Shaping a minibinder against the S23 ribosomal protein from Thioalkalivibrio

The surface this binder covers on the Thioalkalivibrio S23 ribosomal protein is made of helices and neighboring loops, where exposed glycines and aromatic rings lie among charged side chains. The 88-residue minibinder meets it with strands, a loop and a helix. All structures and binding effects here are model predictions, not experimental findings.

The target: MSGARFEDLEVWRRTRTLTASVYALTRDGALFSDQVLCRQMRRSAVSVMSNISEGYERGGNRELINFLSMAKGSAGELRSQIYIAQDAGLLDTQRAGHLRNECVEISRMLAGFIRYLQSGRYKGHKFRIQQSHL

The starting binder: MLEEIEVEDEDAKVRVEVGVRDPNEPLPIMFQSPPRRGRDVRRELREIIERVYRLMRRKGIERVDVTIMITDPETGKEDVYEFELRRR

Co-folded model of the target and the binder:
């Protein structure tokens, strides 16, 4: 499928949205006053997104699994940094909770994709299904 | 088509994930959703399959192998279904 791209991956699209949120959050407001934390948060978010992209572009199943694992690690780093931002009084509870939930969801999506790639094709029930409603 | 998919507890939350693979390509695409109640699984899958058909039409793909994975996060149980889709 020559048209398959990492942009077609739901988890990549979620990381793109998360990264945009992190940049918006760190551009101004209370969090902007701590530029060290802002840079760390931005780096972690970009790393999640970039690892997914790079793993997919390399074209190997094993390589993709490894890069997705690194992306999962970066999602954990970002989740930890959001706790830091909240505890420092730089991010309110509601927004911090929302962003952490996004990190958790992305981590679970990455884990699910890794499991799928590790299993290869699953040997469940196989049959041909053709939609005729169009 | 999706009537063969059984969910034991219509109120229990499950995670639906769909792997889509063009046999001529080395890597799949994966669709994933937040956890849903068992009663909503078939609706979610119909929506995902429509997205798969749109992708096939847009990219000129004649057929794909589809893997549906339904996971109960409480028990860890995973049900897997595999089939082929052909472009219309």

Each variant edits the working design, meaning the best binder so far, and is compared with it.

1. We begin with V to Y at position 20, in the binder's first strand, where valine grazes target Y116. Here's what the edit does: it sharply lowers predicted affinity. No reliable pose emerges, perhaps because the ring needs more room than this spot offers.

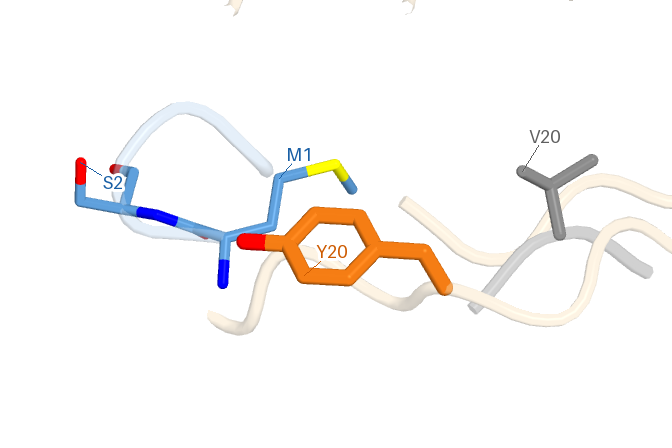
V to Y at position 20 on the earlier pose, near target M1 and S2, with old side chains gray, new ones orange and target residues blue. Only one of the repeated predictions is pictured each time, with dashes for its possible hydrogen bonds; the text follows the consensus of the predictions, so the two can differ.

2. N to E at position 24 changes a loop residue with no lasting target contact. With glutamate present, the modelled hold on the target stays about the same. It finds no partner either, which probably explains the tolerance. Asparagine stays.

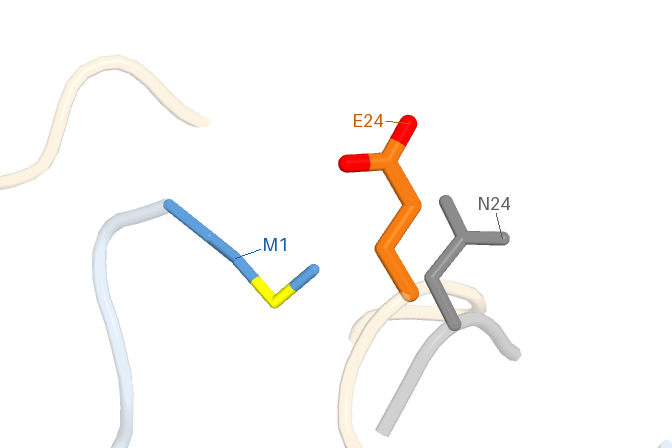
N to E at position 24, near target M1.

3. E to P at position 25 replaces a loop residue resting on target S2, while Y to H at position 53 alters a helix residue away from the target. The binder bearing both is predicted to fall far short of the working design. Its placement becomes uncertain; proline may restrict the loop, but either edit could be responsible.

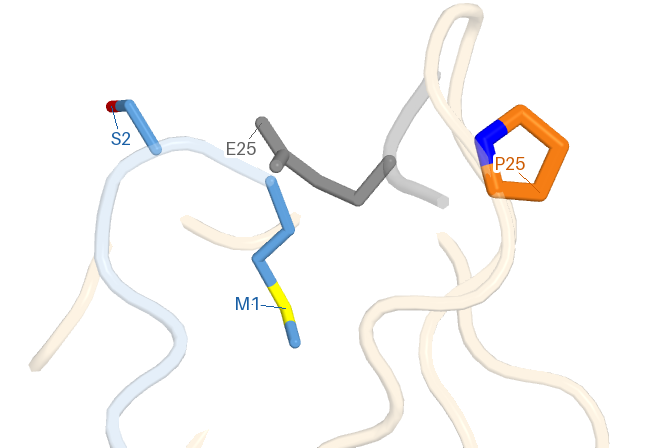
E to P at position 25 on the earlier pose, near target M1 and S2.

4. Next is K to Y at position 59, in the helix. Lysine touches target G3, hydrogen-bonds to its backbone and forms a salt bridge with D8, but sits near the positive R5. Carrying tyrosine, the design is predicted to bind more strongly. The ring lies against target G3, A4 and D8, with hydrogen bonds to R5 and D8, and binder L55 now reaches D8 too. Broader packing without charge repulsion likely outweighs the lost salt bridge. This becomes the working design.

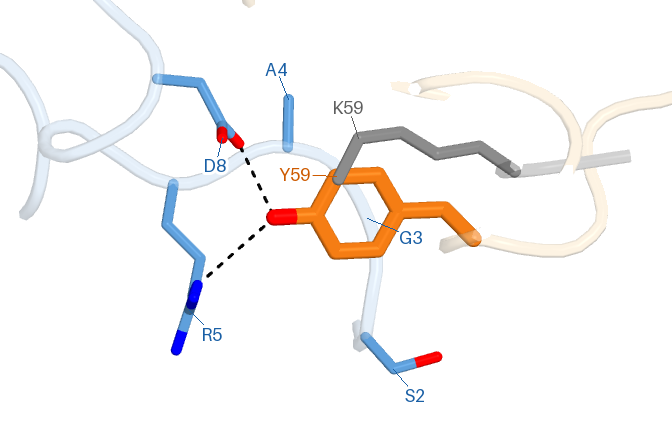
K to Y at position 59, beside target G3, A4, R5 and D8.

5. Y to L at position 59 replaces that ring, and F to N at position 83 replaces a fourth-strand residue lying against target L134. Together they cut predicted affinity steeply. The pose moves, neither new residue keeps a target contact, and binder R15 stops packing against target R108. Either lost ring could matter.

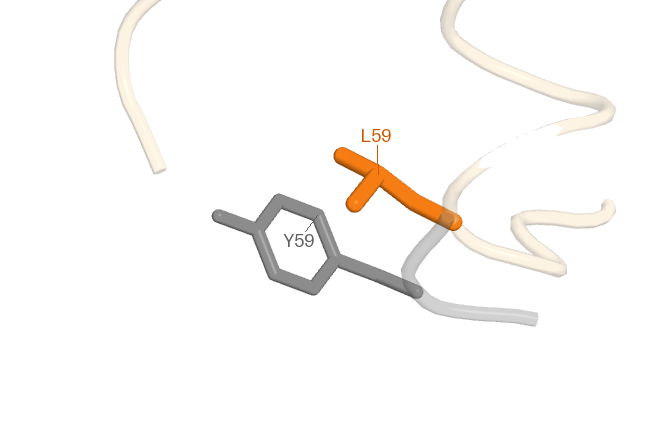
Y to L at position 59, with the old binder laid onto the new pose.

6. L to Y at position 27 edits a loop residue nestled against target Y56, G59 and L64. With this edit, the predicted grip is essentially unchanged. Tyrosine keeps Y56 and G59, while binder P28 picks up target L64 and lets go of L117. Gains and losses seem to cancel, so leucine stays.

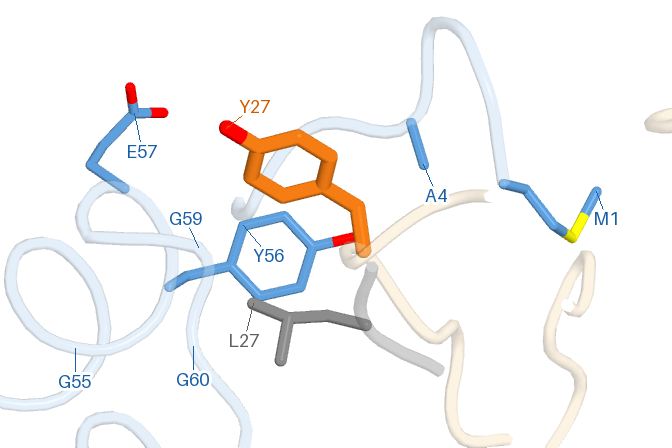
L to Y at position 27, beside target Y56 and G59.

7. M to G at position 1 strips a side chain that touches target L134, and Y to W at position 81 enlarges a fourth-strand residue that brushes target F127. This binder is expected to do far worse than the working design. The model cannot settle on a pose, leaving lost packing and added bulk both as suspects.

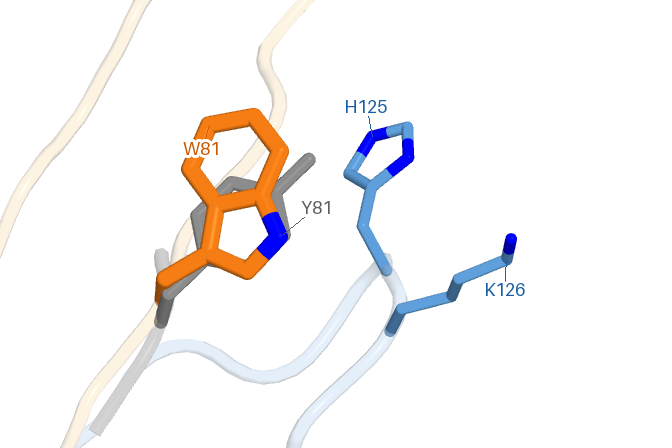
Y to W at position 81 on the earlier pose, near target H125 and K126.

8. R to I at position 58 replaces a helix arginine that pairs with target D8 but lies near R13. It comes with L to V at position 85, a strand site off the interface. Carrying both, the binder probably binds much as before. Neither new residue engages the target; losing an attraction and a repulsion together may even out. Neither edit is kept.

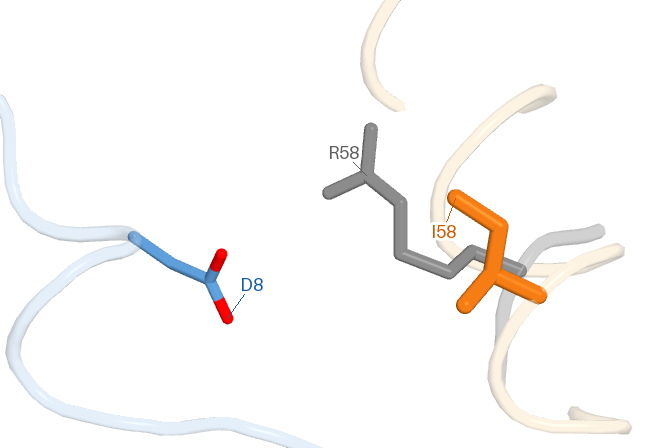
R to I at position 58, near target D8.

9. E to A at position 4 changes a loop residue without a steady partner, and Y to Q at position 59 replaces the ring on target G3, A4 and D8. The pair lowers predicted affinity. Alanine skims target I129, glutamine keeps only G3, and binder I29 and L55 leave D8. Thinner packing there is a plausible cause, though the edits are not separated.

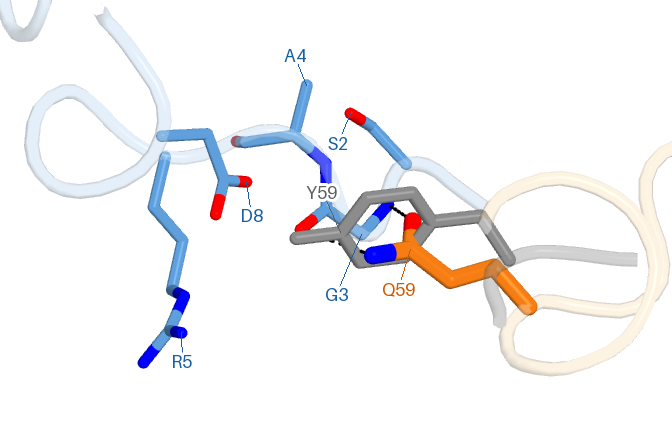
Y to Q at position 59, beside target G3, A4, R5 and D8.

10. F to V at position 83 and E to M at position 84 alter strand neighbors, the first resting on target L134 and the second grazing Q130. With both present, the modelled hold loosens drastically. No dependable pose remains. Another loss of F83 suggests this ring matters, although it never changes alone.

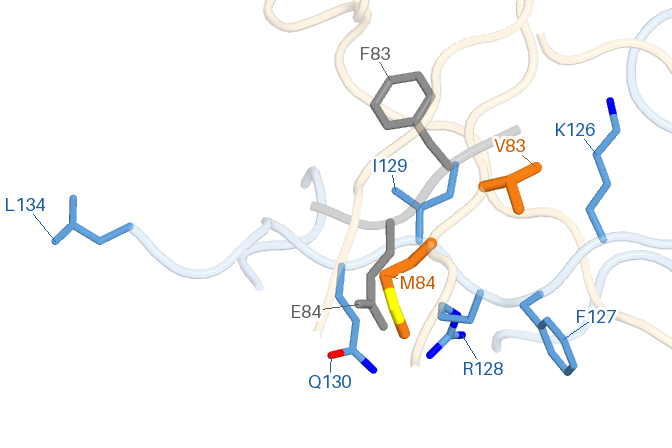
F to V at position 83 and E to M at position 84, near target Q130 and L134.

11. R to Y at position 15 replaces a first-strand arginine that forms a salt bridge with target E105 and presses against the like-charged R108. It comes with Y to W at position 81, which brushes target F127. This binder is predicted to outperform the working design. In a shifted pose, Y15 packs against target R108, binder E17 gains a salt bridge to that arginine, and W81 has no stable target contact. A neutral ring plausibly suits R108 better than another positive charge. Both edits join the working design.

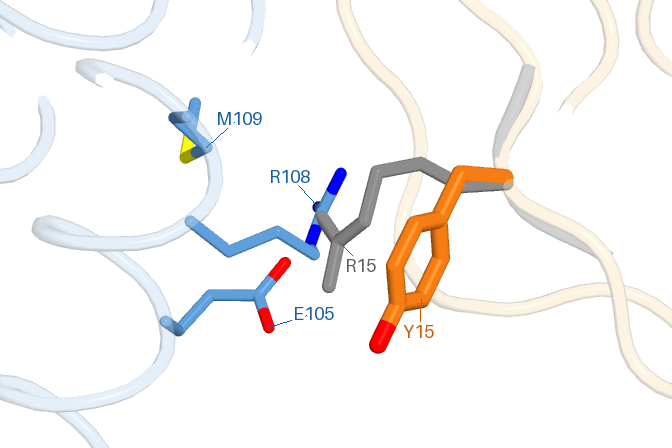
R to Y at position 15, beside target E105, R108 and M109.

12. P to V at position 73 changes a loop residue clear of the target. Carrying valine, the binder is probably no stronger or weaker. The pose shifts, but valine also makes no lasting contact, and proline stays.

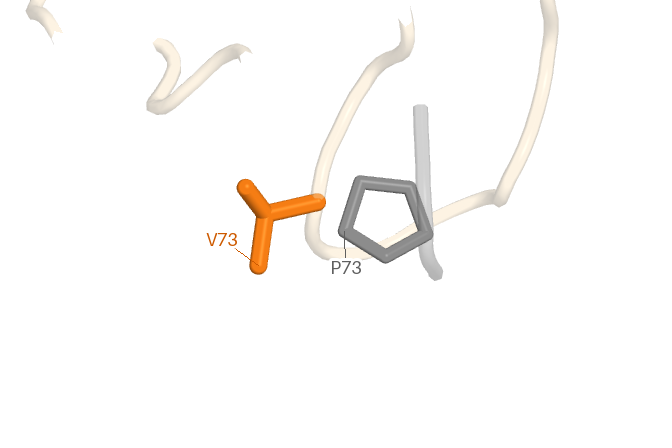
P to V at position 73, with no target residue close enough to draw.

13. V to R at position 80 replaces a fourth-strand residue lying against target R121. The edit leaves predicted affinity about level. Arginine hydrogen-bonds to target S119, perhaps offsetting contacts lost elsewhere with target R115 and Y122. Valine is retained.

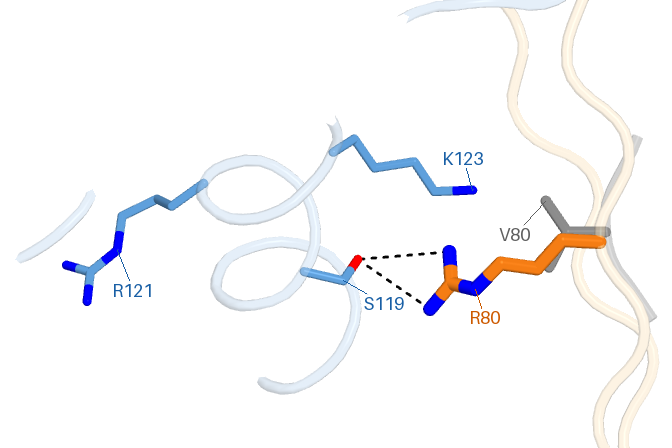
V to R at position 80, near target S119, R121 and K123.

14. P to E at position 26 alters a loop residue skimming target G59 and Y122, while K to E at position 77 reverses a strand charge with no regular partner. With both in place, the computed hold loosens. E77 gains a salt bridge to target R128, but the pose moves: binder P28 leaves target Y122, and binder I29 leaves D8 and L9. The proline may have been bracing this loop.

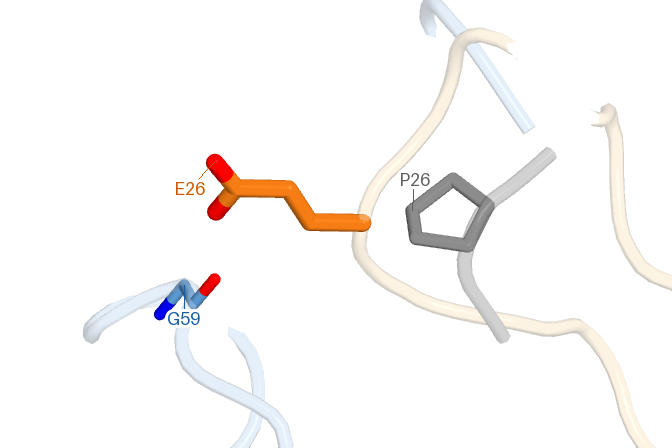
P to E at position 26, near target G59.

15. Y to R at position 15 swaps the ring on target R108 back to arginine, leaving W81 in place. This binder is predicted to trail the working design by a wide margin. It has no trustworthy pose, so the tyrosine matters, at least alongside W81. Repulsion from R108 may contribute, but arginine was tolerated with Y81, suggesting that W81 is a liability without Y15.

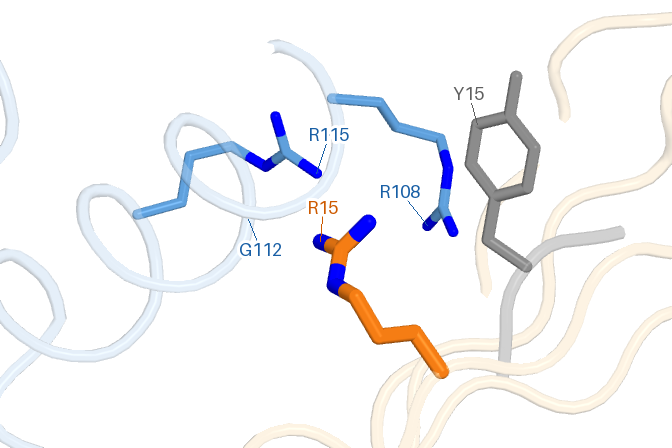
Y to R at position 15 on the earlier pose, near target R108, G112 and R115.

16. P to E at position 26, beside target G59 and Y122, now comes with E to V at position 78, a strand residue without steady contacts. Carrying these, the design is probably a weaker binder. V78 makes a backbone hydrogen bond with target I129 and packs against I129 and Q131, yet the pose shifts and binder L27 and P28 lose target L64 and Y122, respectively. A disturbed loop may again outweigh gains elsewhere.

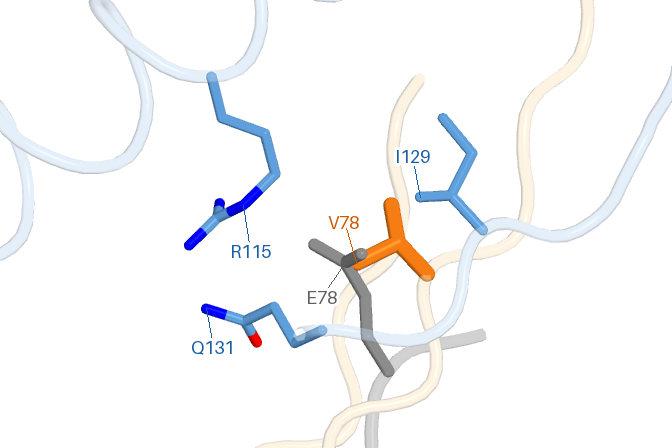
E to V at position 78, near target R115, I129 and Q131.

17. K to L at position 13 changes a loop residue off the interface, and E to D at position 17 shortens the strand residue bridging to target R108 and R115. Together they keep predicted affinity roughly unchanged. L13 stays unengaged, and D17 merely grazes target G112. As the pose shifts, binder R21 hydrogen-bonds to target Y116, which may compensate for the lost salt bridges. Neither edit is kept.

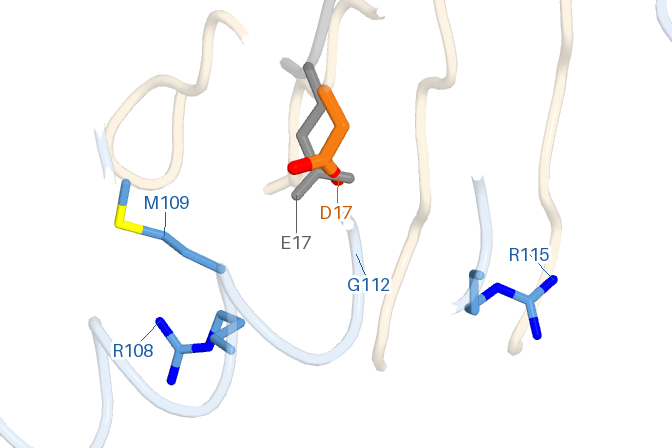
E to D at position 17, near target R108, G112 and R115.

18. N to R at position 24, a loop site with no steady contact, accompanies P to E at position 26, next to target G59 and Y122. With both present, the hold is expected to slacken. R24 finds no partner, E26 only brushes the target, and binder L27, P28 and I29 lose target L64, Y122 and L9, respectively. Glutamate at 26 is the common thread in the setbacks of variants 14, 16 and 18, though it is never tried alone.

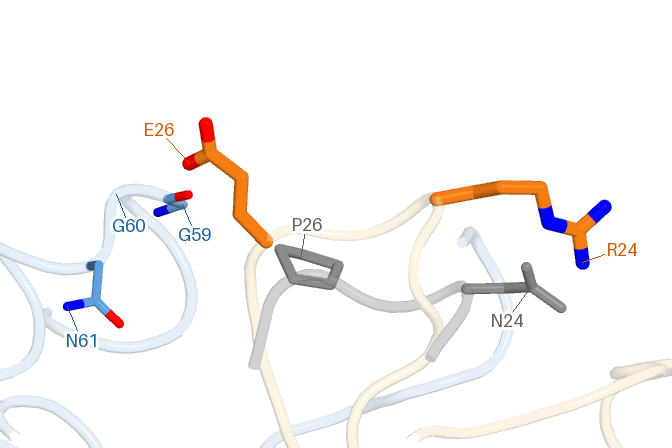
P to E at position 26 and N to R at position 24, near target G59, G60 and N61.

The best design overall is variant 11, predicted to bind better than the start through a confidently modelled interface. It carries K to Y at position 59, R to Y at position 15 and Y to W at position 81.

Its sequence: MLEEIEVEDEDAKVYVEVGVRDPNEPLPIMFQSPPRRGRDVRRELREIIERVYRLMRRYGIERVDVTIMITDPETGKEDVWEFELRRR

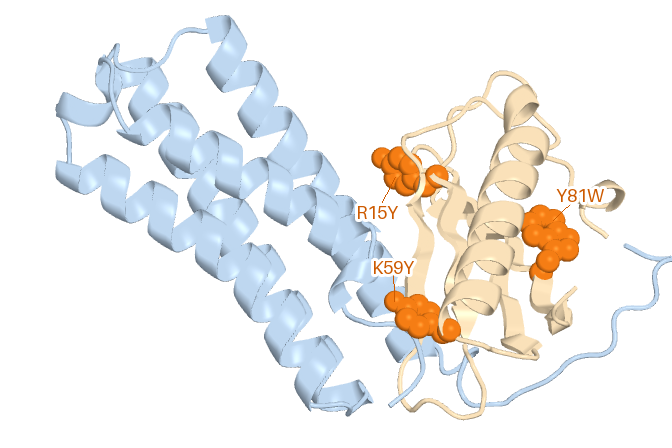
The final complex, with the target pale blue, the binder pale orange and side chains that differ from the start as orange spheres.

So what does this target want? The predictions favor tyrosine at binder position 59, covering target G3 and A4 and hydrogen-bonding to D8, and tyrosine at 15, against target R108. Both put a neutral ring where a positive side chain faced a target arginine. W81 comes along with no demonstrated benefit of its own.

Between these sites, the modelled interface rests on nonpolar binder residues: L27 and P28 around target Y56, I29 against A4 and L9, and M30 over G112, F113 and Y116, with M69 also on Y116. Of these, only position 27 is varied, and it accepts tyrosine too. The salt bridges from binder positions 17 and 58 appear negotiable.

The predictions argue against tyrosine at binder position 20, and against arginine at 15 alongside W81. More tentatively, since these edits come in pairs, they favor keeping proline at 26 and phenylalanine at 83, and avoiding leucine or glutamine at 59.